# Nanobody changes against an ant COX assembly protein

The target is COX assembly mitochondrial protein from Formicidae.

Target sequence: MKRFVLVYIFTVISGDPNDRSLRKVEKDVLIPKLMREITRAEKCANEVNDFNECCVNFGLRMIIKCRKENAQMKTCMEKWYYNDDFIKECTEQYLNERSEYRRTGIPKKGRNKRLETSL

Starting nanobody, numbered sequentially: QVQLVESGGGLVQAGGSLRLSCAASGLTFSADIMGWFRQAPGKEREFVAAILRSGSTYYADSVKGRFTISRDNSKNTQYLQMNSLKPEDTAVYYCAAVRLGGGDGPGFDAYWGQGTQVTVSS

Structure prediction before any mutation:
Amino acid sequence: MKRFVLVYIFTVISGDPNDRSLRKVEKDVLIPKLMREITRAEKCANEVNDFNECCVNFGLRMIIKCRKENAQMKTCMEKWYYNDDFIKECTEQYLNERSEYRRTGIPKKGRNKRLETSL
Amino acid sequence: QVQLVESGGGLVQAGGSLRLSCAASGLTFSADIMGWFRQAPGKEREFVAAILRSGSTYYADSVKGRFTISRDNSKNTQYLQMNSLKPEDTAVYYCAAVRLGGGDGPGFDAYWGQGTQVTVSS
């Protein structure tokens, strides 16, 4: 990730722990990123695993041999991406993580590879 | 709208050569993989050749040494030079352009041409 992007994201997530408003970058980039991470790891984990195993088995032939697995994974992830209840849950999770960071200065570990992506 | 257009197919005598071209239009990205697949009557579509954005090339064993794939990244165009053609090479040849993971879509997005007939007579 570019350094200036990291600094920009960091400044967006700083501020009042009690503020629940969202900036455009949070709505359009950071929350969708969190949603994709959770969907891949939790909601669609089986579909992602099936696709990855197929790709390992077939290499470049995956384009024709893994069409079903690719479609199943994409359909699963798209379903959750547009699920209103899931969007609300991820938004609340994002806001709670942002509030905790603003209050303590301690980024969420383990789930985010780096401070700049805990937003 | 993305379209892939093949050209260069036709009828050729065994031992002859053909050069296939595939140009992409409406493509807003440089493809991660470009390649050729073929389908003979009564058979499944099979891999022929691929070229990565880096220039690394891969070939099916049945064509290795006879076919050469190349690409022009600036034009999203790929080429397949087919030499020493055999009757077994007779098939419909499909070009493909592939975008691996990115944006909101994990996995891959594949775009296919309509196919061009290659017929190798004895």

All structures and outcomes here come from computed predictions, not from measurements.

## G103->Y/F108->Q

The G103->Y/F108->Q mutant is predicted to underperform the parent sequence, here the starting nanobody. Binder F108 lies against target F51, M62, I63 and N70, while binder G103 only grazes target R36. The mutant cannot be placed reliably. Losing a hydrophobic ring is a plausible cause, but the two changes are not separated.

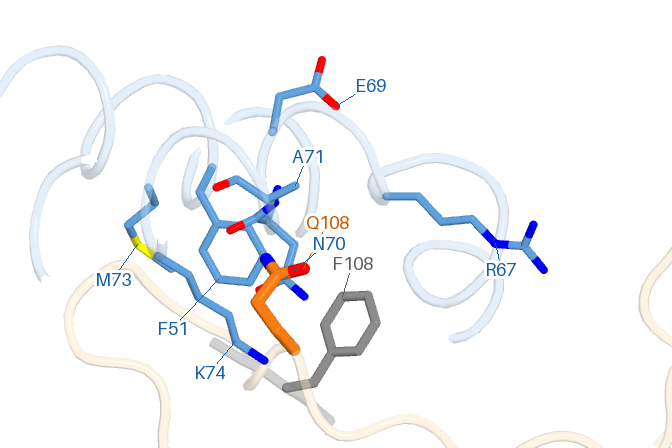
F108->Q laid onto the parent's pose near target F51, N70 and K74, with the old side chain gray, the new one orange and target residues blue. Only one of the repeated predictions is pictured each time, with dashes for its possible hydrogen bonds; the description keeps to bonds found in a majority of the models.

## F108->D

Introduced alone, F108->D impairs predicted binding, and no dependable pose emerges. Aspartate is short and charged, so it probably cannot replace a phenyl ring against the nonpolar target residues F51, M62 and I63.

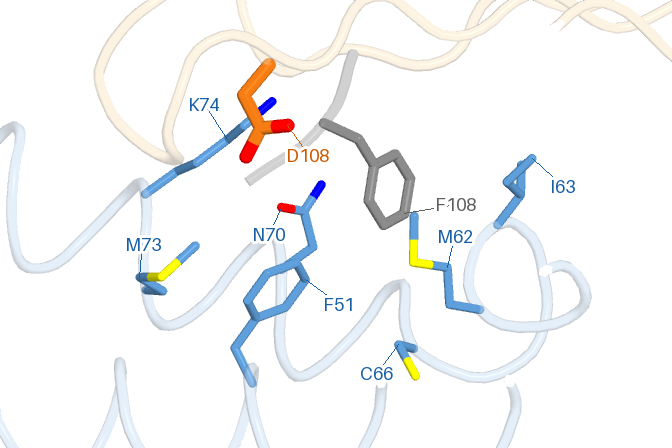
F108->D laid onto the parent's pose near target F51, M62 and I63.

## G105->W

The binder is altered by G105->W, and its modelled grip tightens greatly. Glycine makes no lasting contact from this CDR3 position, whereas tryptophan rests against target R36, M77 and Y81. Its broad ring likely suits this mix of arginine, methionine and aromatic surfaces. Target R40 also gains a backbone hydrogen bond from binder G103 and a contact with binder P106. This mutant becomes the parent sequence.

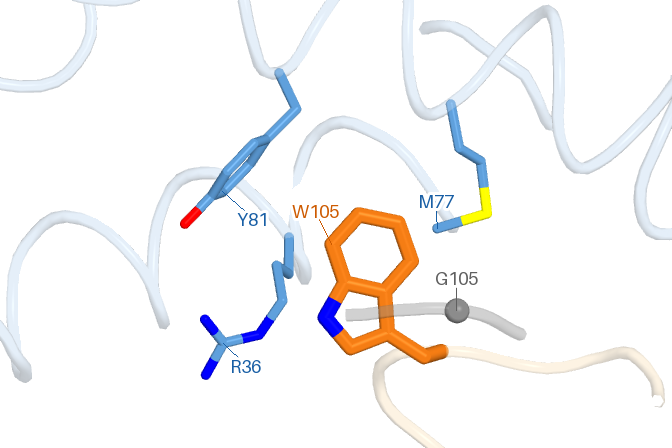
G105->W near target R36, M77 and Y81, with the old binder laid onto the new pose.

## L52->H/Y58->D

The CDR2 pair L52->H/Y58->D is predicted to outperform the parent sequence. Histidine reaches target L60, which leucine does not steadily touch. Aspartate keeps tyrosine's contact with target L60 and adds a salt bridge to target R61. Binder A50 also meets that leucine, and binder Y59 forms a backbone hydrogen bond to the arginine.

These gains appear to outweigh the loss of binder E44's salt bridge to target K65 and binder W112's contacts with target I63 and I64. Neither change can be credited alone, and both are carried forward.

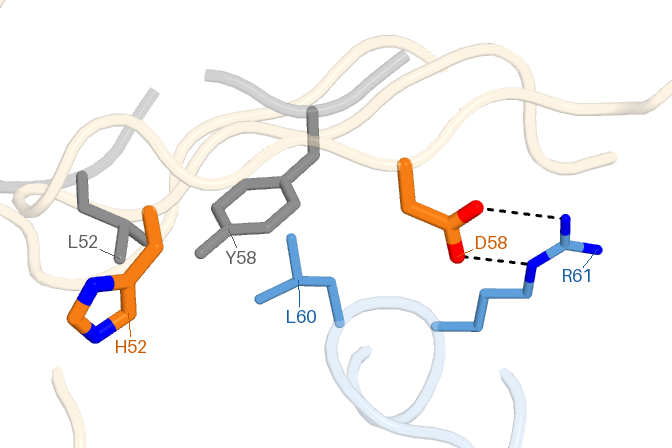
L52->H/Y58->D beside target L60 and R61.

## D58->Y/W105->T

When introduced together, D58->Y/W105->T weaken predicted binding. Tyrosine still touches target L60 but gives up the salt bridge to target R61, and neighbouring CDR2 contacts disappear. The small threonine retains target R36 without reaching M77 or Y81. Either loss could account for the result.

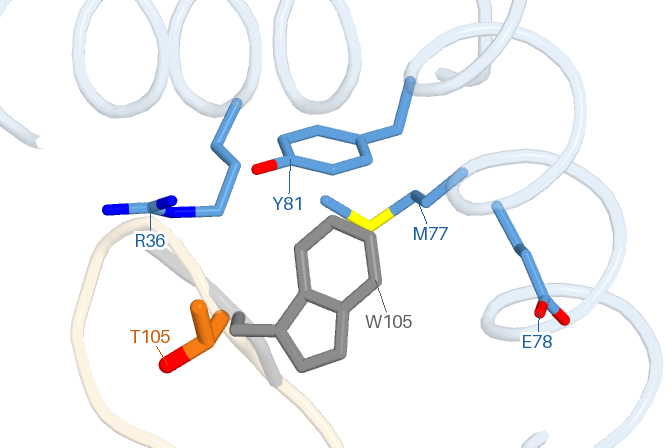
W105->T near target R36, M77 and Y81.

## A31->P/V98->L

With A31->P/V98->L, the binder's computed grip loosens. Position 31, in CDR1, has no stable target contact as either residue. In CDR3, leucine adds target M62 to valine's contact with target I63. Binder A110 and W112 gain contacts too, while binder F108 loses target R67. The contacts do not readily explain the decline.

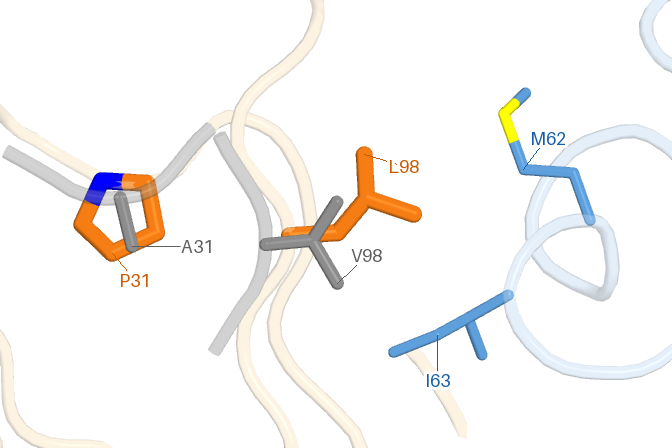
A31->P/V98->L with target M62 and I63.

## D32->N/V98->L

The D32->N/V98->L mutant falls far below the parent sequence in prediction. Binder D32, in CDR1, has no regular target partner, and binder V98 touches target I63. The changes remove a charge and enlarge a side chain, but without a trustworthy pose their effects cannot be traced.

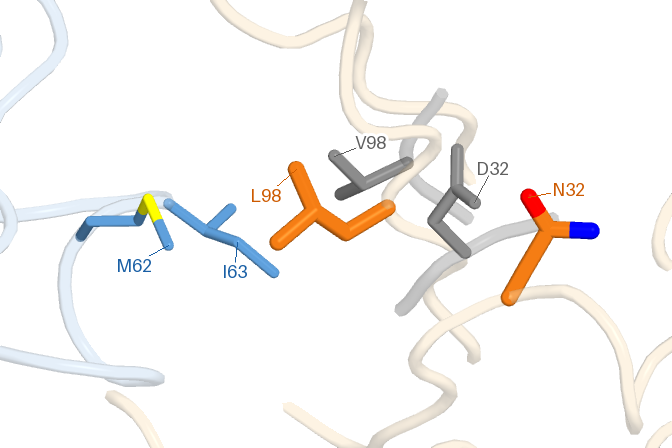
D32->N/V98->L with target M62 and I63.

## D58->S/P106->N

Introducing D58->S/P106->N severely impairs modelled binding. Serine loses the salt bridge to target R61 and only brushes target L60. Proline sits against target R40, M73 and M77, whereas asparagine hardly reaches target M73 and K74. Binder H52, G103 and W105 each lose a contact as well. Proline's rigid ring may help shape CDR3, though its share of the effect is not isolated.

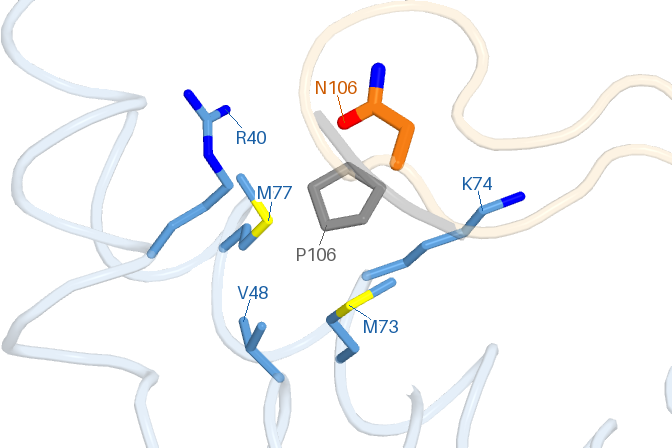
P106->N near target R40, M73, K74 and M77.

## F108->L

The change F108->L greatly loosens the predicted grip. Leucine preserves the backbone hydrogen bonds to target N70 and K74 and still touches target F51, M62 and N70, but loses target I63, C66 and R67. Despite new contacts from binder I33 and W112, hydrophobicity alone seems insufficient here: the ring's size and flat shape probably matter.

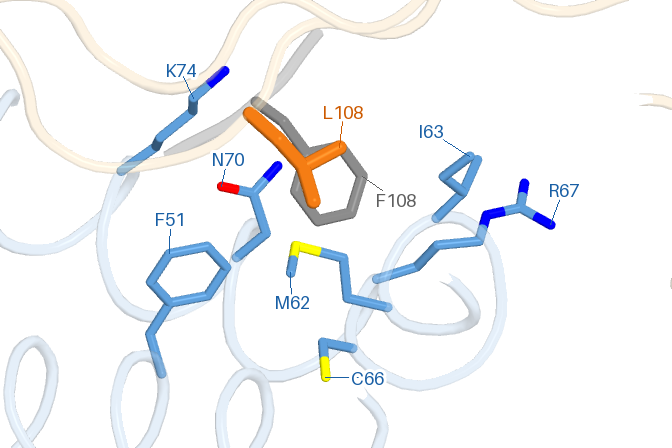
F108->L among target F51, M62, I63, C66 and R67.

## F108->Y

The F108->Y mutant is expected to underperform the parent sequence. Tyrosine keeps most of phenylalanine's contacts and adds hydrogen bonds to the backbone of target M62 and I63, yet loses target C66 and R67. Accommodating the hydroxyl may shift the ring or cost more in lost hydration than the new bonds repay.

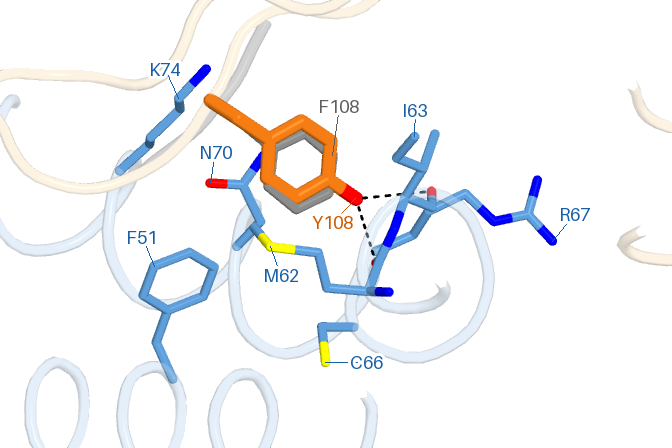
F108->Y among target M62, I63, C66 and R67.

## G107->S

In this binder, G107->S sharply reduces predicted binding. The CDR3 glycine skims target F51, N70, M73 and K74, and the mutant has no reliable placement. There may be no room for a side chain, or the loop may need a backbone conformation that favors glycine.

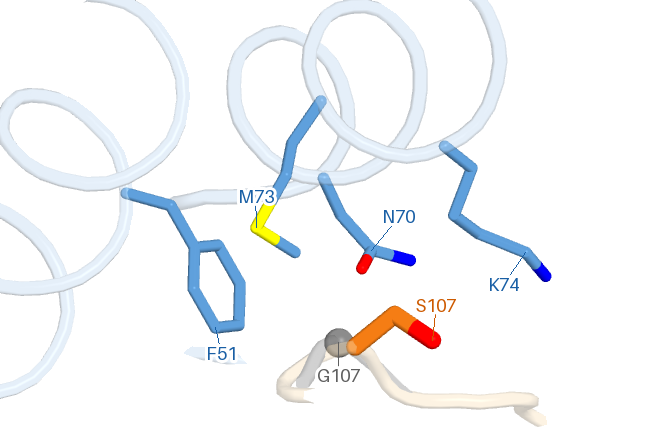
G107->S near target F51, N70, M73 and K74.

## W105->T/P106->F

Altered by W105->T/P106->F, the binder has a much looser modelled grip. Threonine keeps none of tryptophan's contacts with target R36, M77 and Y81. Phenylalanine takes up all three, along with target K74 and E78, but abandons proline's contacts with target R40 and M73. Binder G103 also loses its hydrogen bond to target R40. An aromatic ring one position along appears to be a poor substitute for the tryptophan-proline pair.

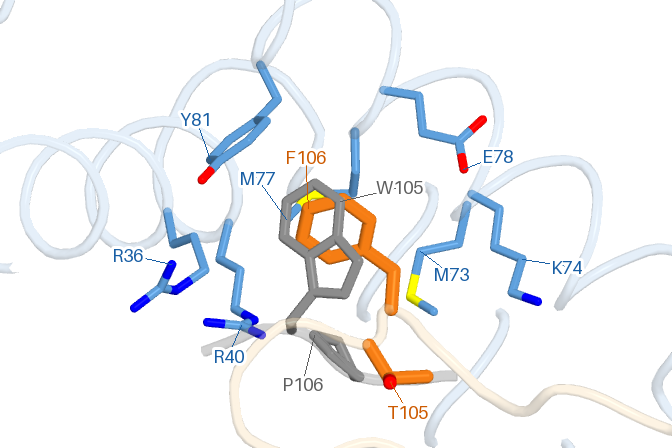
W105->T/P106->F near target R36, R40, M77 and Y81.

## V98->L/G101->F

The CDR3 pair V98->L/G101->F outperforms the parent sequence in prediction. Leucine spans target M62 and I63, where valine meets only the latter. Binder position 101 makes no persistent contact before or after. Binder W105, P106 and A110 gain target T39, V48 and I63 respectively, while binder F108 loses target R67.

Because V98->L also appears in two poorer mutants, its extra contact is not a sufficient explanation. Binder F101 might act indirectly through loop shape. Both changes enter the parent sequence.

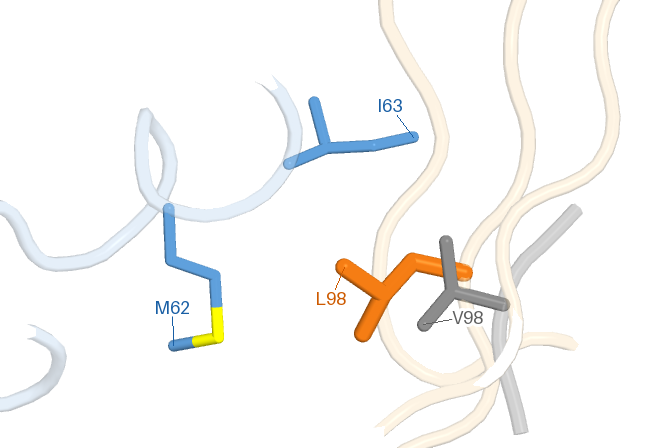
V98->L beside target M62 and I63.

## T57->M/W105->E

When introduced, T57->M/W105->E strongly impairs computed binding. CDR2 position 57 only grazes target L60 as either residue. Glutamate loses all of tryptophan's contacts with target R36, T39, M77 and Y81, and forms no steady salt bridge with the arginine. That lost packing is the likelier cause.

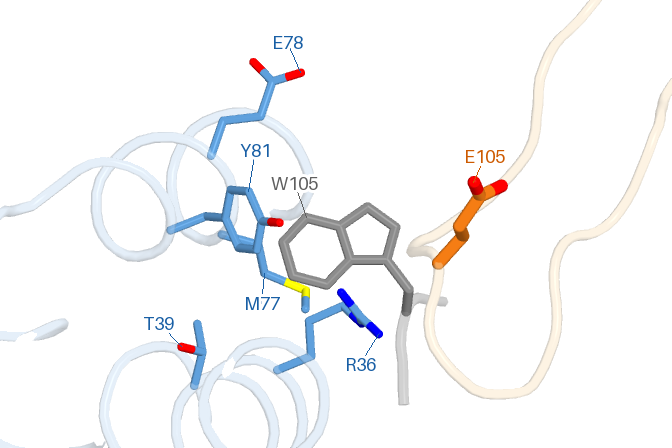
W105->E near target R36, T39, M77 and Y81.

## T57->V/F108->R

After T57->V/F108->R, the predicted grip is far looser, and the pose is uncertain. Binder T57 scarcely meets target L60, whereas binder F108 is surrounded by target F51, M62, I63, C66 and N70. A charged arginine probably fits this largely nonpolar site badly, although valine's effect is not tested separately.

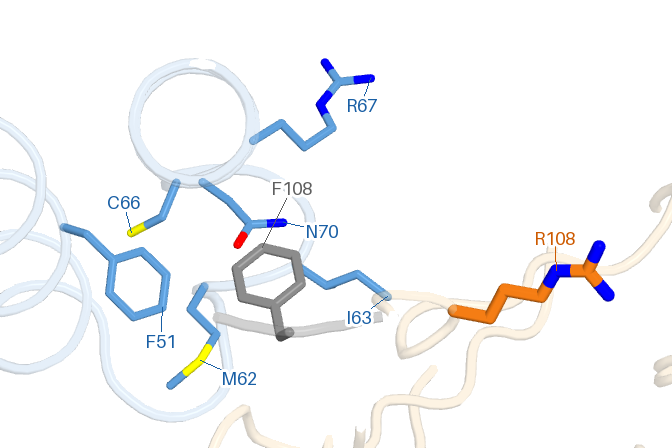
F108->R laid onto the parent's pose near target F51, M62, I63 and C66.

## D32->N

On its own, D32->N is predicted to underperform the parent sequence. Neither residue steadily contacts the target, yet target L60 trades binder H52 and D58 for binder F37, F47 and L98, and binder F37 loses target I63. This suggests that the aspartate influences the interface indirectly.

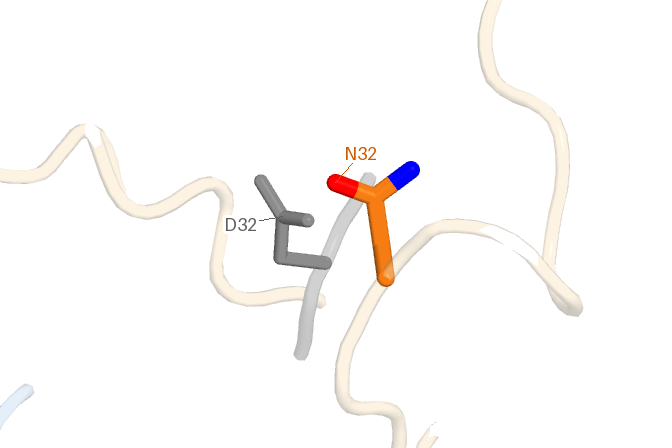
D32->N, with no target residue close enough to be drawn.

## A31->P/S56->I

Introducing A31->P/S56->I has little effect on predicted binding. Binder position 31 still lacks a stable contact, and CDR2 position 56 only brushes target L60 as serine or isoleucine. The added hydrophobic bulk apparently finds little to cover, and the parent sequence is retained.

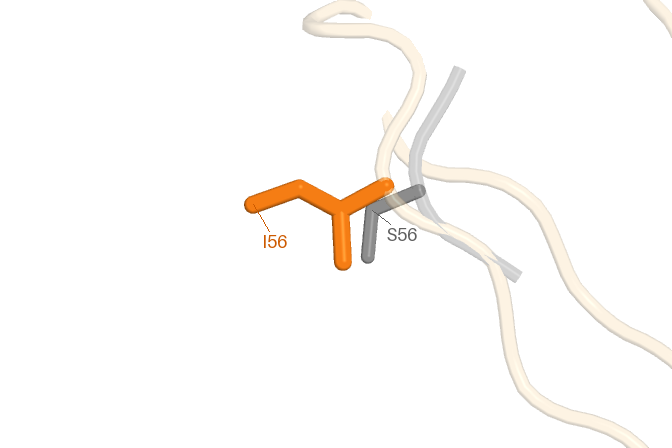
S56->I, with no target residue close enough to be drawn.

## L52->H/Y58->D/V98->L/G101->F/G105->W

The best design overall carries these five changes. It is predicted to bind far better than the starting nanobody, and its interface is modelled with confidence.

Final sequence: QVQLVESGGGLVQAGGSLRLSCAASGLTFSADIMGWFRQAPGKEREFVAAIHRSGSTDYADSVKGRFTISRDNSKNTQYLQMNSLKPEDTAVYYCAALRLFGGDWPGFDAYWGQGTQVTVSS

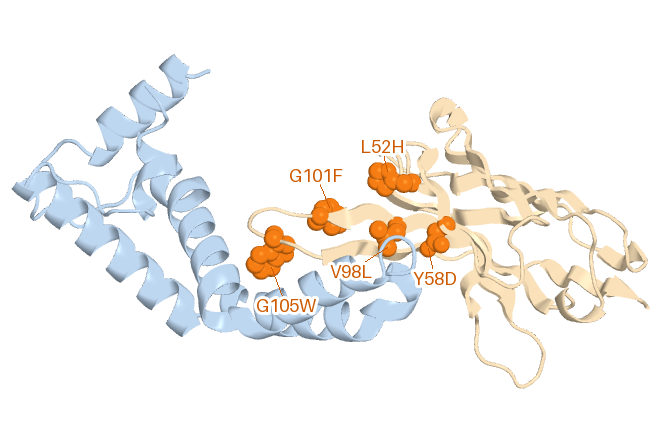
The final complex, with the target pale blue, the binder pale orange and side chains that differ from the start shown as orange spheres.

## What the predictions favor

The predictions favor a closely fitted CDR3 at binder positions 105 to 108. Tryptophan at 105 covers target R36, T39, M77 and Y81, followed by proline against target R40, V48, M73 and M77, and then glycine. At 108, phenylalanine is preferred against target F51, M62, I63 and C66. Binder D104 and D109 flank this segment with salt bridges to target R36 and K74, though neither is varied.

On the target's L60 to I64 stretch, the favored design pairs binder H52, against target L60, with an acidic binder D58 facing target R61. Hydrophobic binder F37, L98, A110 and W112 cover target M62 to I64, with the leucine favored only alongside binder F101.

The predictions argue against small or charged replacements for binder W105, a serine at 107, and aliphatic, polar or charged replacements for binder F108, even tyrosine. They also favor keeping binder D32, although it has no steady contact with the target.